Scientist: The site on our target, a CYTH domain-containing protein from Bacillaceae, poses a chemical problem: its strands offer backbone groups that need hydrogen-bond partners, amid a mix of greasy and polar side chains. How can a 63-residue minibinder satisfy both?

The target sequence is: MDILQFSNEELSIELILDGYHKEKGFSADADLTIRLKTSTLNFYCHSGPYYVRASSLRRFHKELVKLTGTGWLNRKTTASFSDDSGELMLTFSEIDENYAVEIELTQHLHEQRYTATHALSLECVKDCKEQIGTFLQVMK

The starting binder is: MSDLALFENFETTVTATFRHRGKLRTVTAIRVGDEVTLTGPDAPLILRDDGAYELDLDQEPPQ

Backbone model:
Amino acid sequence: MDILQFSNEELSIELILDGYHKEKGFSADADLTIRLKTSTLNFYCHSGPYYVRASSLRRFHKELVKLTGTGWLNRKTTASFSDDSGELMLTFSEIDENYAVEIELTQHLHEQRYTATHALSLECVKDCKEQIGTFLQVMK
Amino acid sequence: MSDLALFENFETTVTATFRHRGKLRTVTAIRVGDEVTLTGPDAPLILRDDGAYELDLDQEPPQ
């Protein structure tokens, strides 16, 4: 099941749900296991598993809403997402009238790192926001 | 109009760093406009059938 999937000629990002667990009890948060498949300039990277809490993904979605919003009082210039261990970072940022994405993936056990930065249109960032919002609605 | 130009001078980058034969190696691709520069292409990357390079961070890098 995809949390996020989009691609164009030079960039693709697919964030994949591999596992879901929610404990009964006083906590309402869920534990997700995810994978990332991405390509930039024909460099393809597949990484995971990453462990995230659903609340971190909800926070990321809220930041994307503020990043793409029209109200200047409550706007943000970045929206970022990280897994629990800090091995995956996905950052969307506003640059002038356009956007960019930065992807950082680290595998400490094998001393591996992948980073990519690419320009995005507002329409692409809104699409990412809406896909994540739809996923969050489905996973209630 | 600016979204048609979409960062004409934006520096698109991808960098992969991994350990190969006891050394940290770096492969970098940088694009500005129509120009693509690739450094460190002797690093052991998996070439896919479609001509793209693949790095699987869940696996130890190829030796």
């Amino acid at each position: 099941m995809d949390i996020l999937q989009f691609s164009n000629e030079e960039l693709s990002i697919e964030l994949i749900l591999d596992g879901y667990h929610k404990e009964k009890g006083f906590s309402a948060d869920a534990d997700l296991t995810i994978r990332l498949k991405t390509s930039t300039l024909n460099f393809y990277c597949h990484s995971g598993p990453y462990y995230v809490r659903a609340s971190s993904l909800r926070r990321f979605h809220k930041e994307l809403v503020k990043l793409t919003g029209t109200g200047w009082l409550n706007r943000k210039t970045t929206a970022s997402f990280s897994d629990d261990s800090g091995e995956l970072m996905l950052t969307f940022s506003e640059i002038d009238e356009n956007y960019a994405v930065e992807i950082e993936l680290t595998q400490h056990l094998h001393e591996q790192r992948y980073t990519a930065t690419h320009a995005l249109s507002l329409e692409c960032v809104k699409d990412c926001k809406e896909q994540i919002g739809t996923f969050l609605q489905v996973m209630k | 109009m600016s979204d048609l130009a979409l960062f004409e001078n934006f520096e698109t980058t991808v960098t992969a760093t991994f350990r190969h034969r006891g050394k940290l190696r770096t492969v970098t691709a940088i694009r500005v406009g129509d120009e693509v520069t690739l450094t460190g292409p002797d690093a052991p990357l998996i070439l896919r059938d479609d001509g793209a390079y693949e790095l699987d961070l869940d696996q130890e890098p190829p030796q």

Colleague: All structures and outcomes here are computed predictions, with no binding measured. The binder's first strand pairs with target R113, T115 and T117, while its fourth pairs with target N42, Y44 and H46. Each variant makes swaps in the best binder so far, the incumbent, and is compared with it.

Scientist: In a binder loop, Q59 hydrogen-bonds through its backbone to target Q112, and E60 grazes target H110. Is predicted binding worse or better with Q59K/E60P?

Colleague: Better, so this becomes the incumbent. K59 keeps the bond, and P60 brushes target Q112. Proline may stiffen the loop, but neither swap is tested alone.

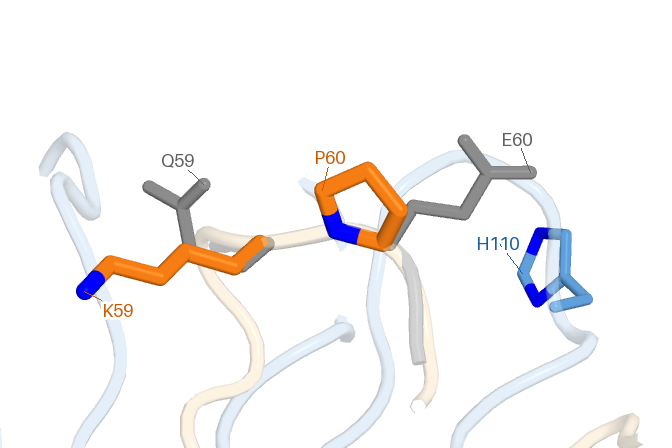
Q59K/E60P beside target H110, with old side chains gray, new ones orange and target residues blue. Throughout, dashed lines are the polar contacts of just the one model drawn; the description keeps to bonds found in a majority of the models.

Scientist: Binder F7 currently has no steady contact, while V14, in the first strand, rests against target T40, L41, F43, Y114 and A116. Is F7Y/V14Y a stronger predicted binder than the incumbent?

Colleague: No, far weaker, and it cannot be placed reliably. Tyrosine may be too large for valine's enclosed position, though F7Y could contribute.

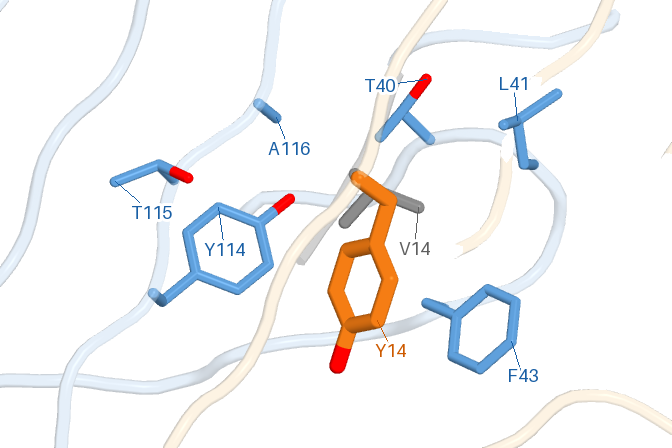
V14Y among target T40, L41, F43, Y114 and A116.

Scientist: Binder loop residue L57 lies against target C45, S47, L105 and Q112 and pairs with the backbone of H46. What happens to binding with L57Q?

Colleague: It is predicted to get much weaker, with no dependable binding arrangement. Glutamine could make the same backbone bond, so the likely cost is putting a polar amide where a hydrophobic side chain fits.

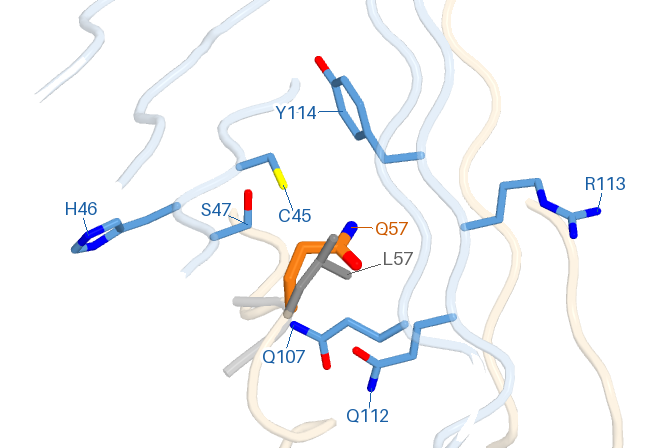
L57Q near target C45, H46, S47 and Q112.

Scientist: L24, in the binder's second strand, only skims target E111. Does L24F improve predicted binding, or is it a liability?

Colleague: Neither; it's neutral, and L24 stays. The ring also just skims E111, suggesting a peripheral position.

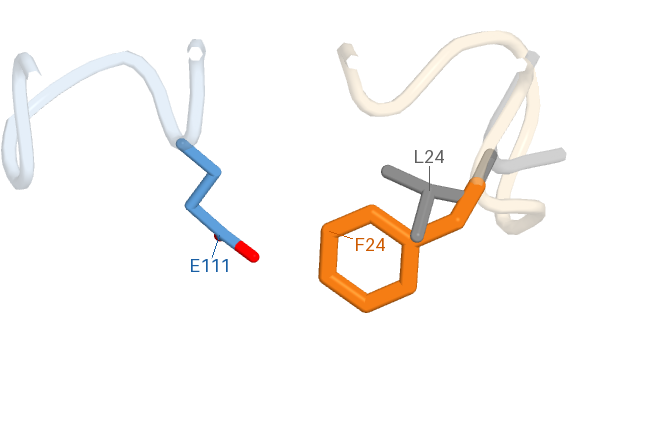
L24F beside target E111.

Scientist: In the binder's fourth strand, L55 pairs with the backbone of target Y44 and H46, and D56 brushes target H46 and Q112. Rate L55H/D56A: helps, hurts, or neutral?

Colleague: It hurts predicted binding and leaves the pose uncertain. Histidine may be too polar here, but the lost aspartate could matter too.

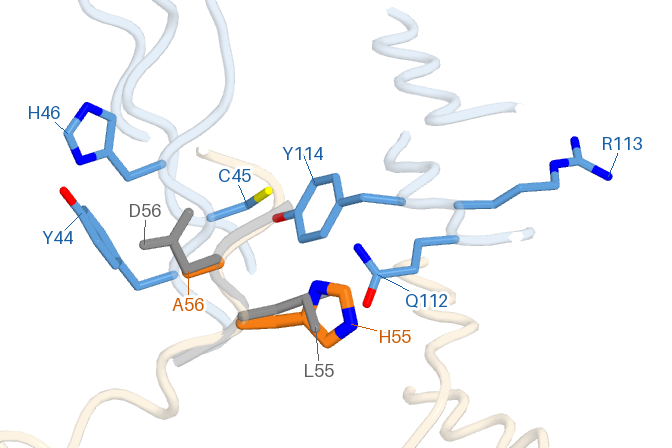
L55H/D56A near target Y44, H46, Q112 and Y114.

Scientist: Binder L45, in a loop, and Y53, in the fourth strand, both touch target F43; Y53 also pairs with target N42 and Y44. Is L45V/Y53W expected to bind more tightly than the incumbent?

Colleague: No, binding is essentially unchanged in the prediction, so the incumbent stays. W53 preserves tyrosine's contacts. Binder V45, A29 and L38 lose target F43 while binder A16 gains it, perhaps compensating.

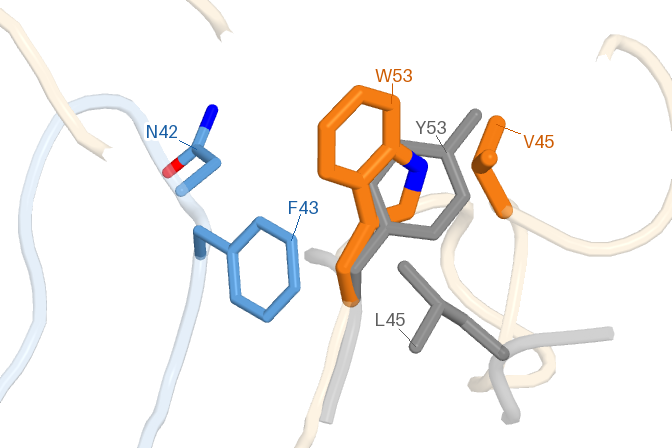
L45V/Y53W beside target N42 and F43.

Scientist: Binder T13, in the first strand, pairs with target T117, and binder D56 lightly touches target H46 and Q112. Is modelled binding worse or better with T13I/D56Q?

Colleague: Far worse, with no trustworthy placement. Isoleucine normally suits strands and can make the same backbone bonds, so the contacts don't explain this.

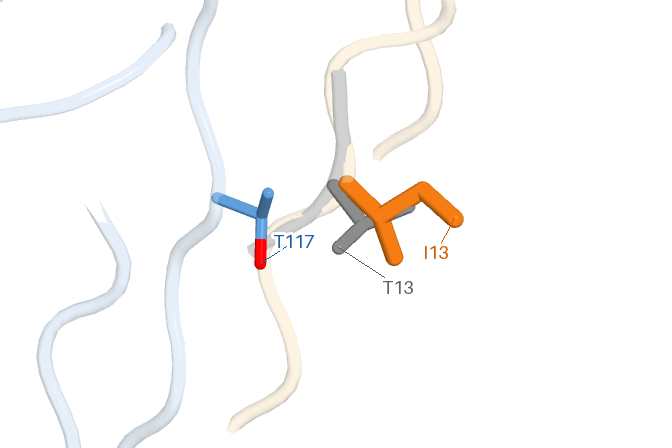
T13I beside target T117.

Scientist: Binder loop residue I46 has no lasting contact, and L55 pairs with target Y44 and H46. Is I46R/L55F a stronger predicted binder than the incumbent?

Colleague: Yes, stronger, and both swaps carry forward. F55 keeps the pairing and adds packing against target Q112 and Y114, while R46 finds no steady partner. The ring's reach is a plausible reason, though its effect isn't isolated.

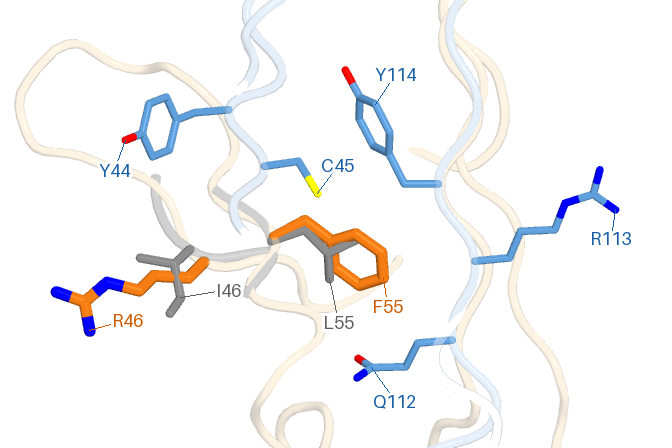
I46R/L55F with target Y44, C45, Q112 and Y114.

Scientist: Binder F7, in a loop, now lies against target N98, A119 and L120. Binder L57 touches target C45, S47, L105 and Q112. What happens to binding with F7L/L57F?

Colleague: Predicted binding gets weaker. L7 retains only target N98. F57 adds target R113 and Y114 but loses a backbone hydrogen bond to Q112, and several contacts elsewhere drop away. The larger ring may shift the fit, so touching more residues need not help.

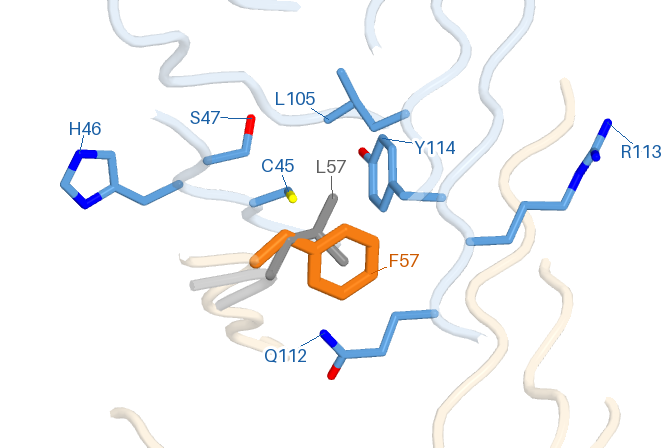
L57F among target C45, S47, L105, Q112, R113 and Y114.

Scientist: Binder loop residue F10 covers target A100, T117, H118 and A119, and F55 meets target Q112 and Y114. Does F10T/F55Y improve binding, or is it a liability?

Colleague: It's a large predicted liability. T10 reaches only target A119, while Y55 keeps its contacts and adds a hydrogen bond to the backbone of target R113. Losing F10's broad hydrophobic cover may outweigh that bond, though the swaps aren't separated.

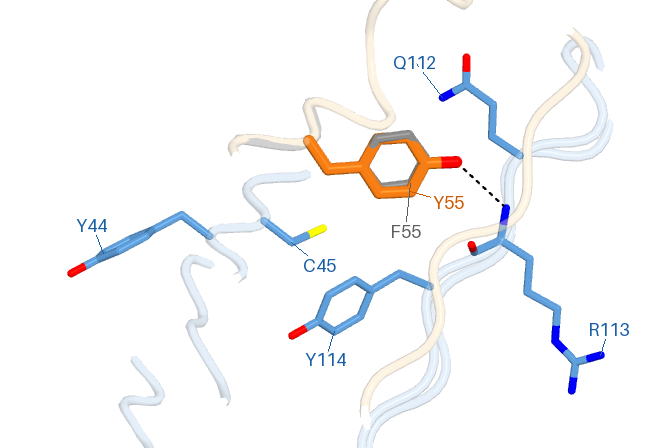
F55Y near target Q112, R113 and Y114.

Scientist: D3, in the binder's helix, hydrogen-bonds to target S121, and F7 contacts target N98, A119 and L120. Does D3L/F7S help, hurt, or make no difference?

Colleague: It hurts computed binding. Neither new residue holds a contact, and binder F10 loses target T117. This end of the binder probably loosens with nothing to compensate.

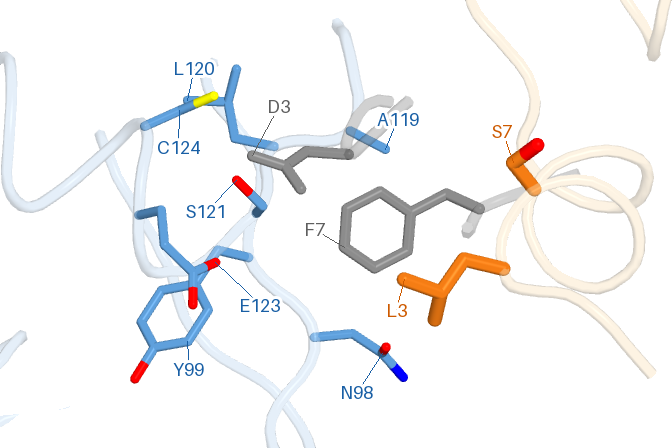
D3L/F7S near target N98, A119, L120 and S121.

Scientist: Binder loop residue R48 leans on target Y44, and F55 on target Q112 and Y114. Does R48V/F55R bind more tightly than the incumbent?

Colleague: No; predicted binding is far weaker, and no reliable pose emerges. Partly burying arginine's charge where the ring sits could be costly, as could shortening residue 48.

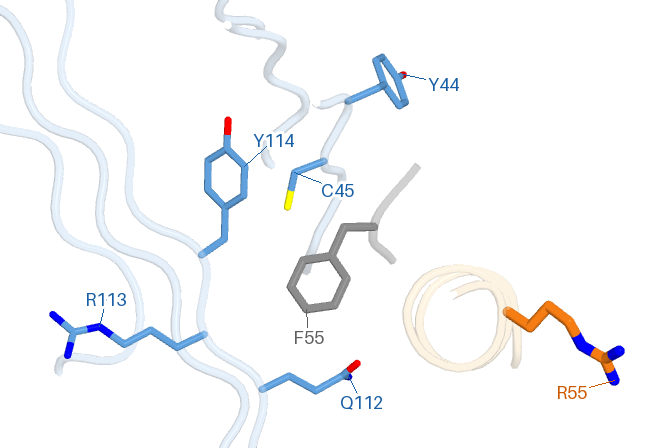
F55R laid onto the earlier design's pose, near target Y44, Q112 and Y114.

Scientist: Again, binder F7 meets target N98, A119 and L120, and F55 meets target Q112 and Y114. Is predicted binding worse or better with F7R/F55L?

Colleague: Neither; it's about unchanged, and the incumbent stays. R7 forms a salt bridge with target E10, while binder L6 takes over target N98 and L120. L55 keeps the strand pairing and touches target C45 and Y114. Apparently neither ring is indispensable when other contacts stand in.

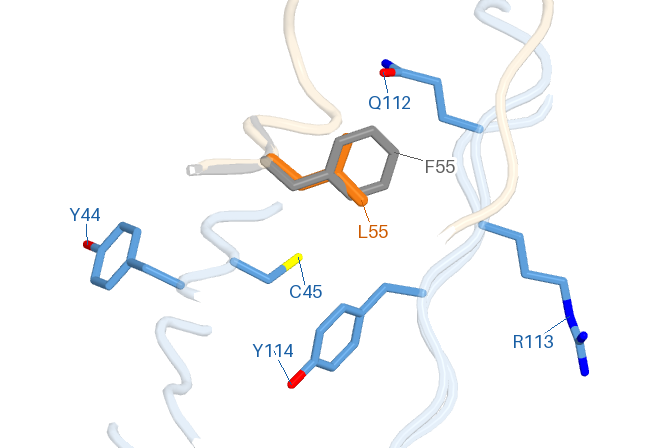
F55L near target C45, Q112 and Y114.

Scientist: T12, in the binder's first strand, sits against target L41 and H118. Is T12S a stronger predicted binder than the incumbent?

Colleague: No, equivalent, so T12 stays. Serine keeps H118 and loses L41, with some rearrangement elsewhere. Threonine's methyl group seems dispensable.

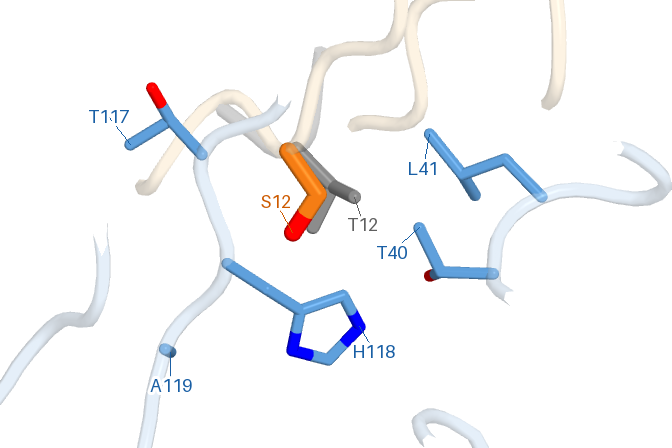
T12S near target L41 and H118.

Scientist: What happens to binding if that same threonine, against target L41 and H118, gets the swap T12L?

Colleague: Predicted binding gets weaker. Leucine also keeps only H118, and binder L38 loses target F43. Since serine gives up L41 without penalty, the likelier trouble is leucine's bulk or its missing hydroxyl.

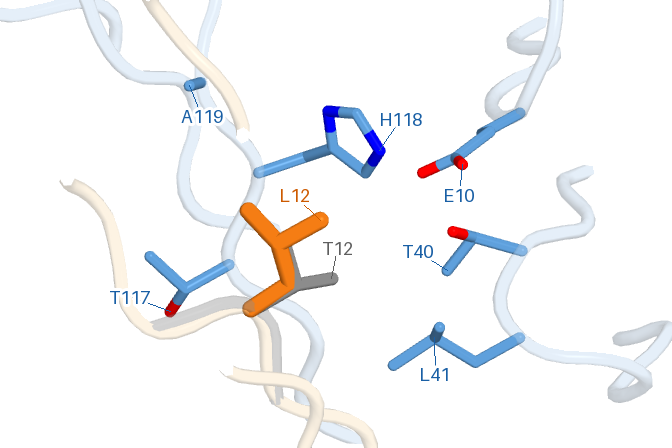
T12L near target E10, L41 and H118.

Scientist: Binder R31, in the second strand, forms a salt bridge with target E10 and touches target L41. Binder L38, in the third, contacts target F43. Does R31L/L38I improve binding, or is it a liability?

Colleague: It's a severe liability in the prediction. L31 still reaches L41 but cannot pair with E10's charge, and I38 only grazes F43. Both losses may contribute, along with contacts lost elsewhere.

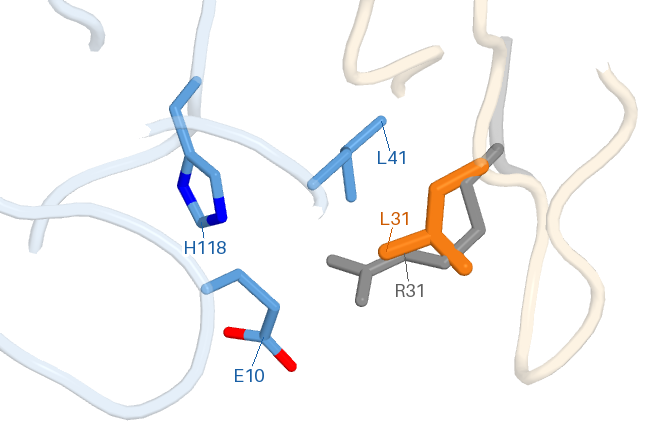
R31L beside target E10, L41 and H118.

Scientist: In the binder's helix, D3 bonds to target S121 and L4 brushes target E10. Rate D3H/L4F: helps, hurts, or neutral?

Colleague: Neutral for predicted binding, and it isn't kept. Neither new residue engages the target steadily. The S121 bond thus looks expendable, which points toward F7S as the problem in D3L/F7S.

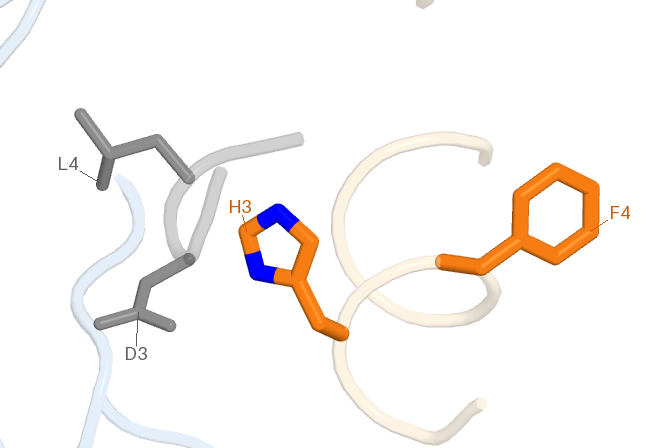
D3H/L4F with the old binder laid onto the new pose and no target residue close enough to draw.

Scientist: Binder E35, in the third strand, has no steady contact. Binder loop residue D58 forms a salt bridge with target R35, touches target S47 and G48, and bonds to G48's backbone. Is E35D/D58N expected to bind more tightly than the incumbent?

Colleague: Yes, it is predicted to bind more tightly and becomes the incumbent. N58 retains only the G48 bond, while binder E54 gains packing and a hydrogen bond with target H46. That adjustment may repay the lost salt bridge, but either swap could be responsible.

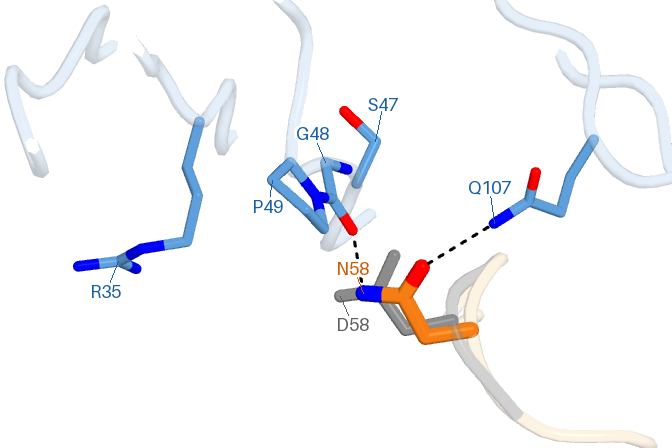
D58N near target R35, S47, G48 and Q107.

Scientist: Binder D42 sits in a loop with no consistent target contact. Is predicted binding worse or better with D42A?

Colleague: Better, and it is kept. A42 has no steady contact either, so the effect seems indirect. Binder F18 gains packing against target Q112, and the backbones of binder D56 and N58 bond to target Q112 and H110, respectively. Meanwhile, binder L57 loses target C45, and K59 its bond to Q112. The contacts don't reveal why alanine causes this.

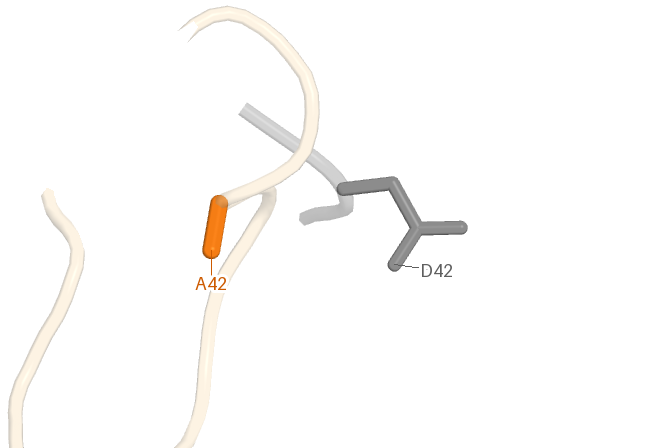
D42A, with no target residue close enough to draw.

Scientist: Which design is best overall?

Colleague: The one carrying E35D/D42A/I46R/L55F/D58N/Q59K/E60P. Its predicted binding is far better than the starting design's, and its interface is modelled with confidence.

Its sequence is: MSDLALFENFETTVTATFRHRGKLRTVTAIRVGDDVTLTGPAAPLRLRDDGAYEFDLNKPPPQ

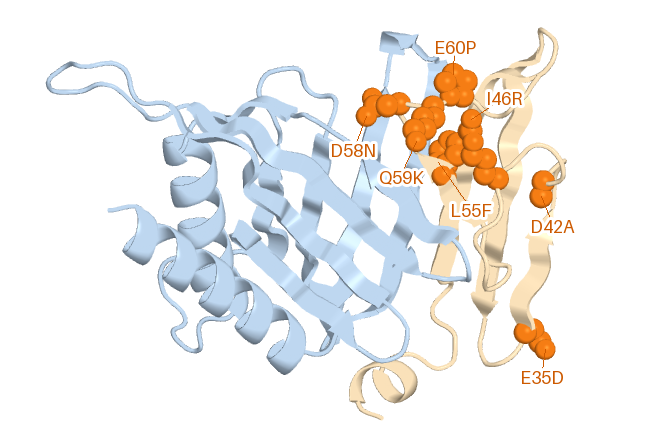
The final complex, with the target pale blue, the binder pale orange and side chains that differ from the start as orange spheres.

Scientist: So what does this target want from a binder?

Colleague: The predictions favor backbone pairing along both target strands, through binder positions 13, 15 and 17 on one side and 53, 55 and 57 on the other, supported by well-fitted hydrophobic side chains. Single swaps give the clearest preferences: leucine over glutamine at binder 57, near target L105, and small threonine or serine over leucine at binder 12, beside target H118.

Paired swaps suggest, less certainly, keeping binder F10 over target A100 and H118, binder V14 and L38 against target F43, and binder R31 opposite target E10. Binder 53 accepts tyrosine or tryptophan, and 55 suits phenylalanine or leucine against target Y114. Binder 7 fares best with phenylalanine, or with arginine when a neighbor takes over the packing. The favored design also has neutral residues in place of the acids at binder 42, 58 and 60, although charge isn't established as the reason.

With the same caution about paired swaps, the predictions favor retaining binder T13 and D56, and avoiding a bulky ring at 14 or 57, a small side chain at 7 or 10, and a polar or charged one at 55.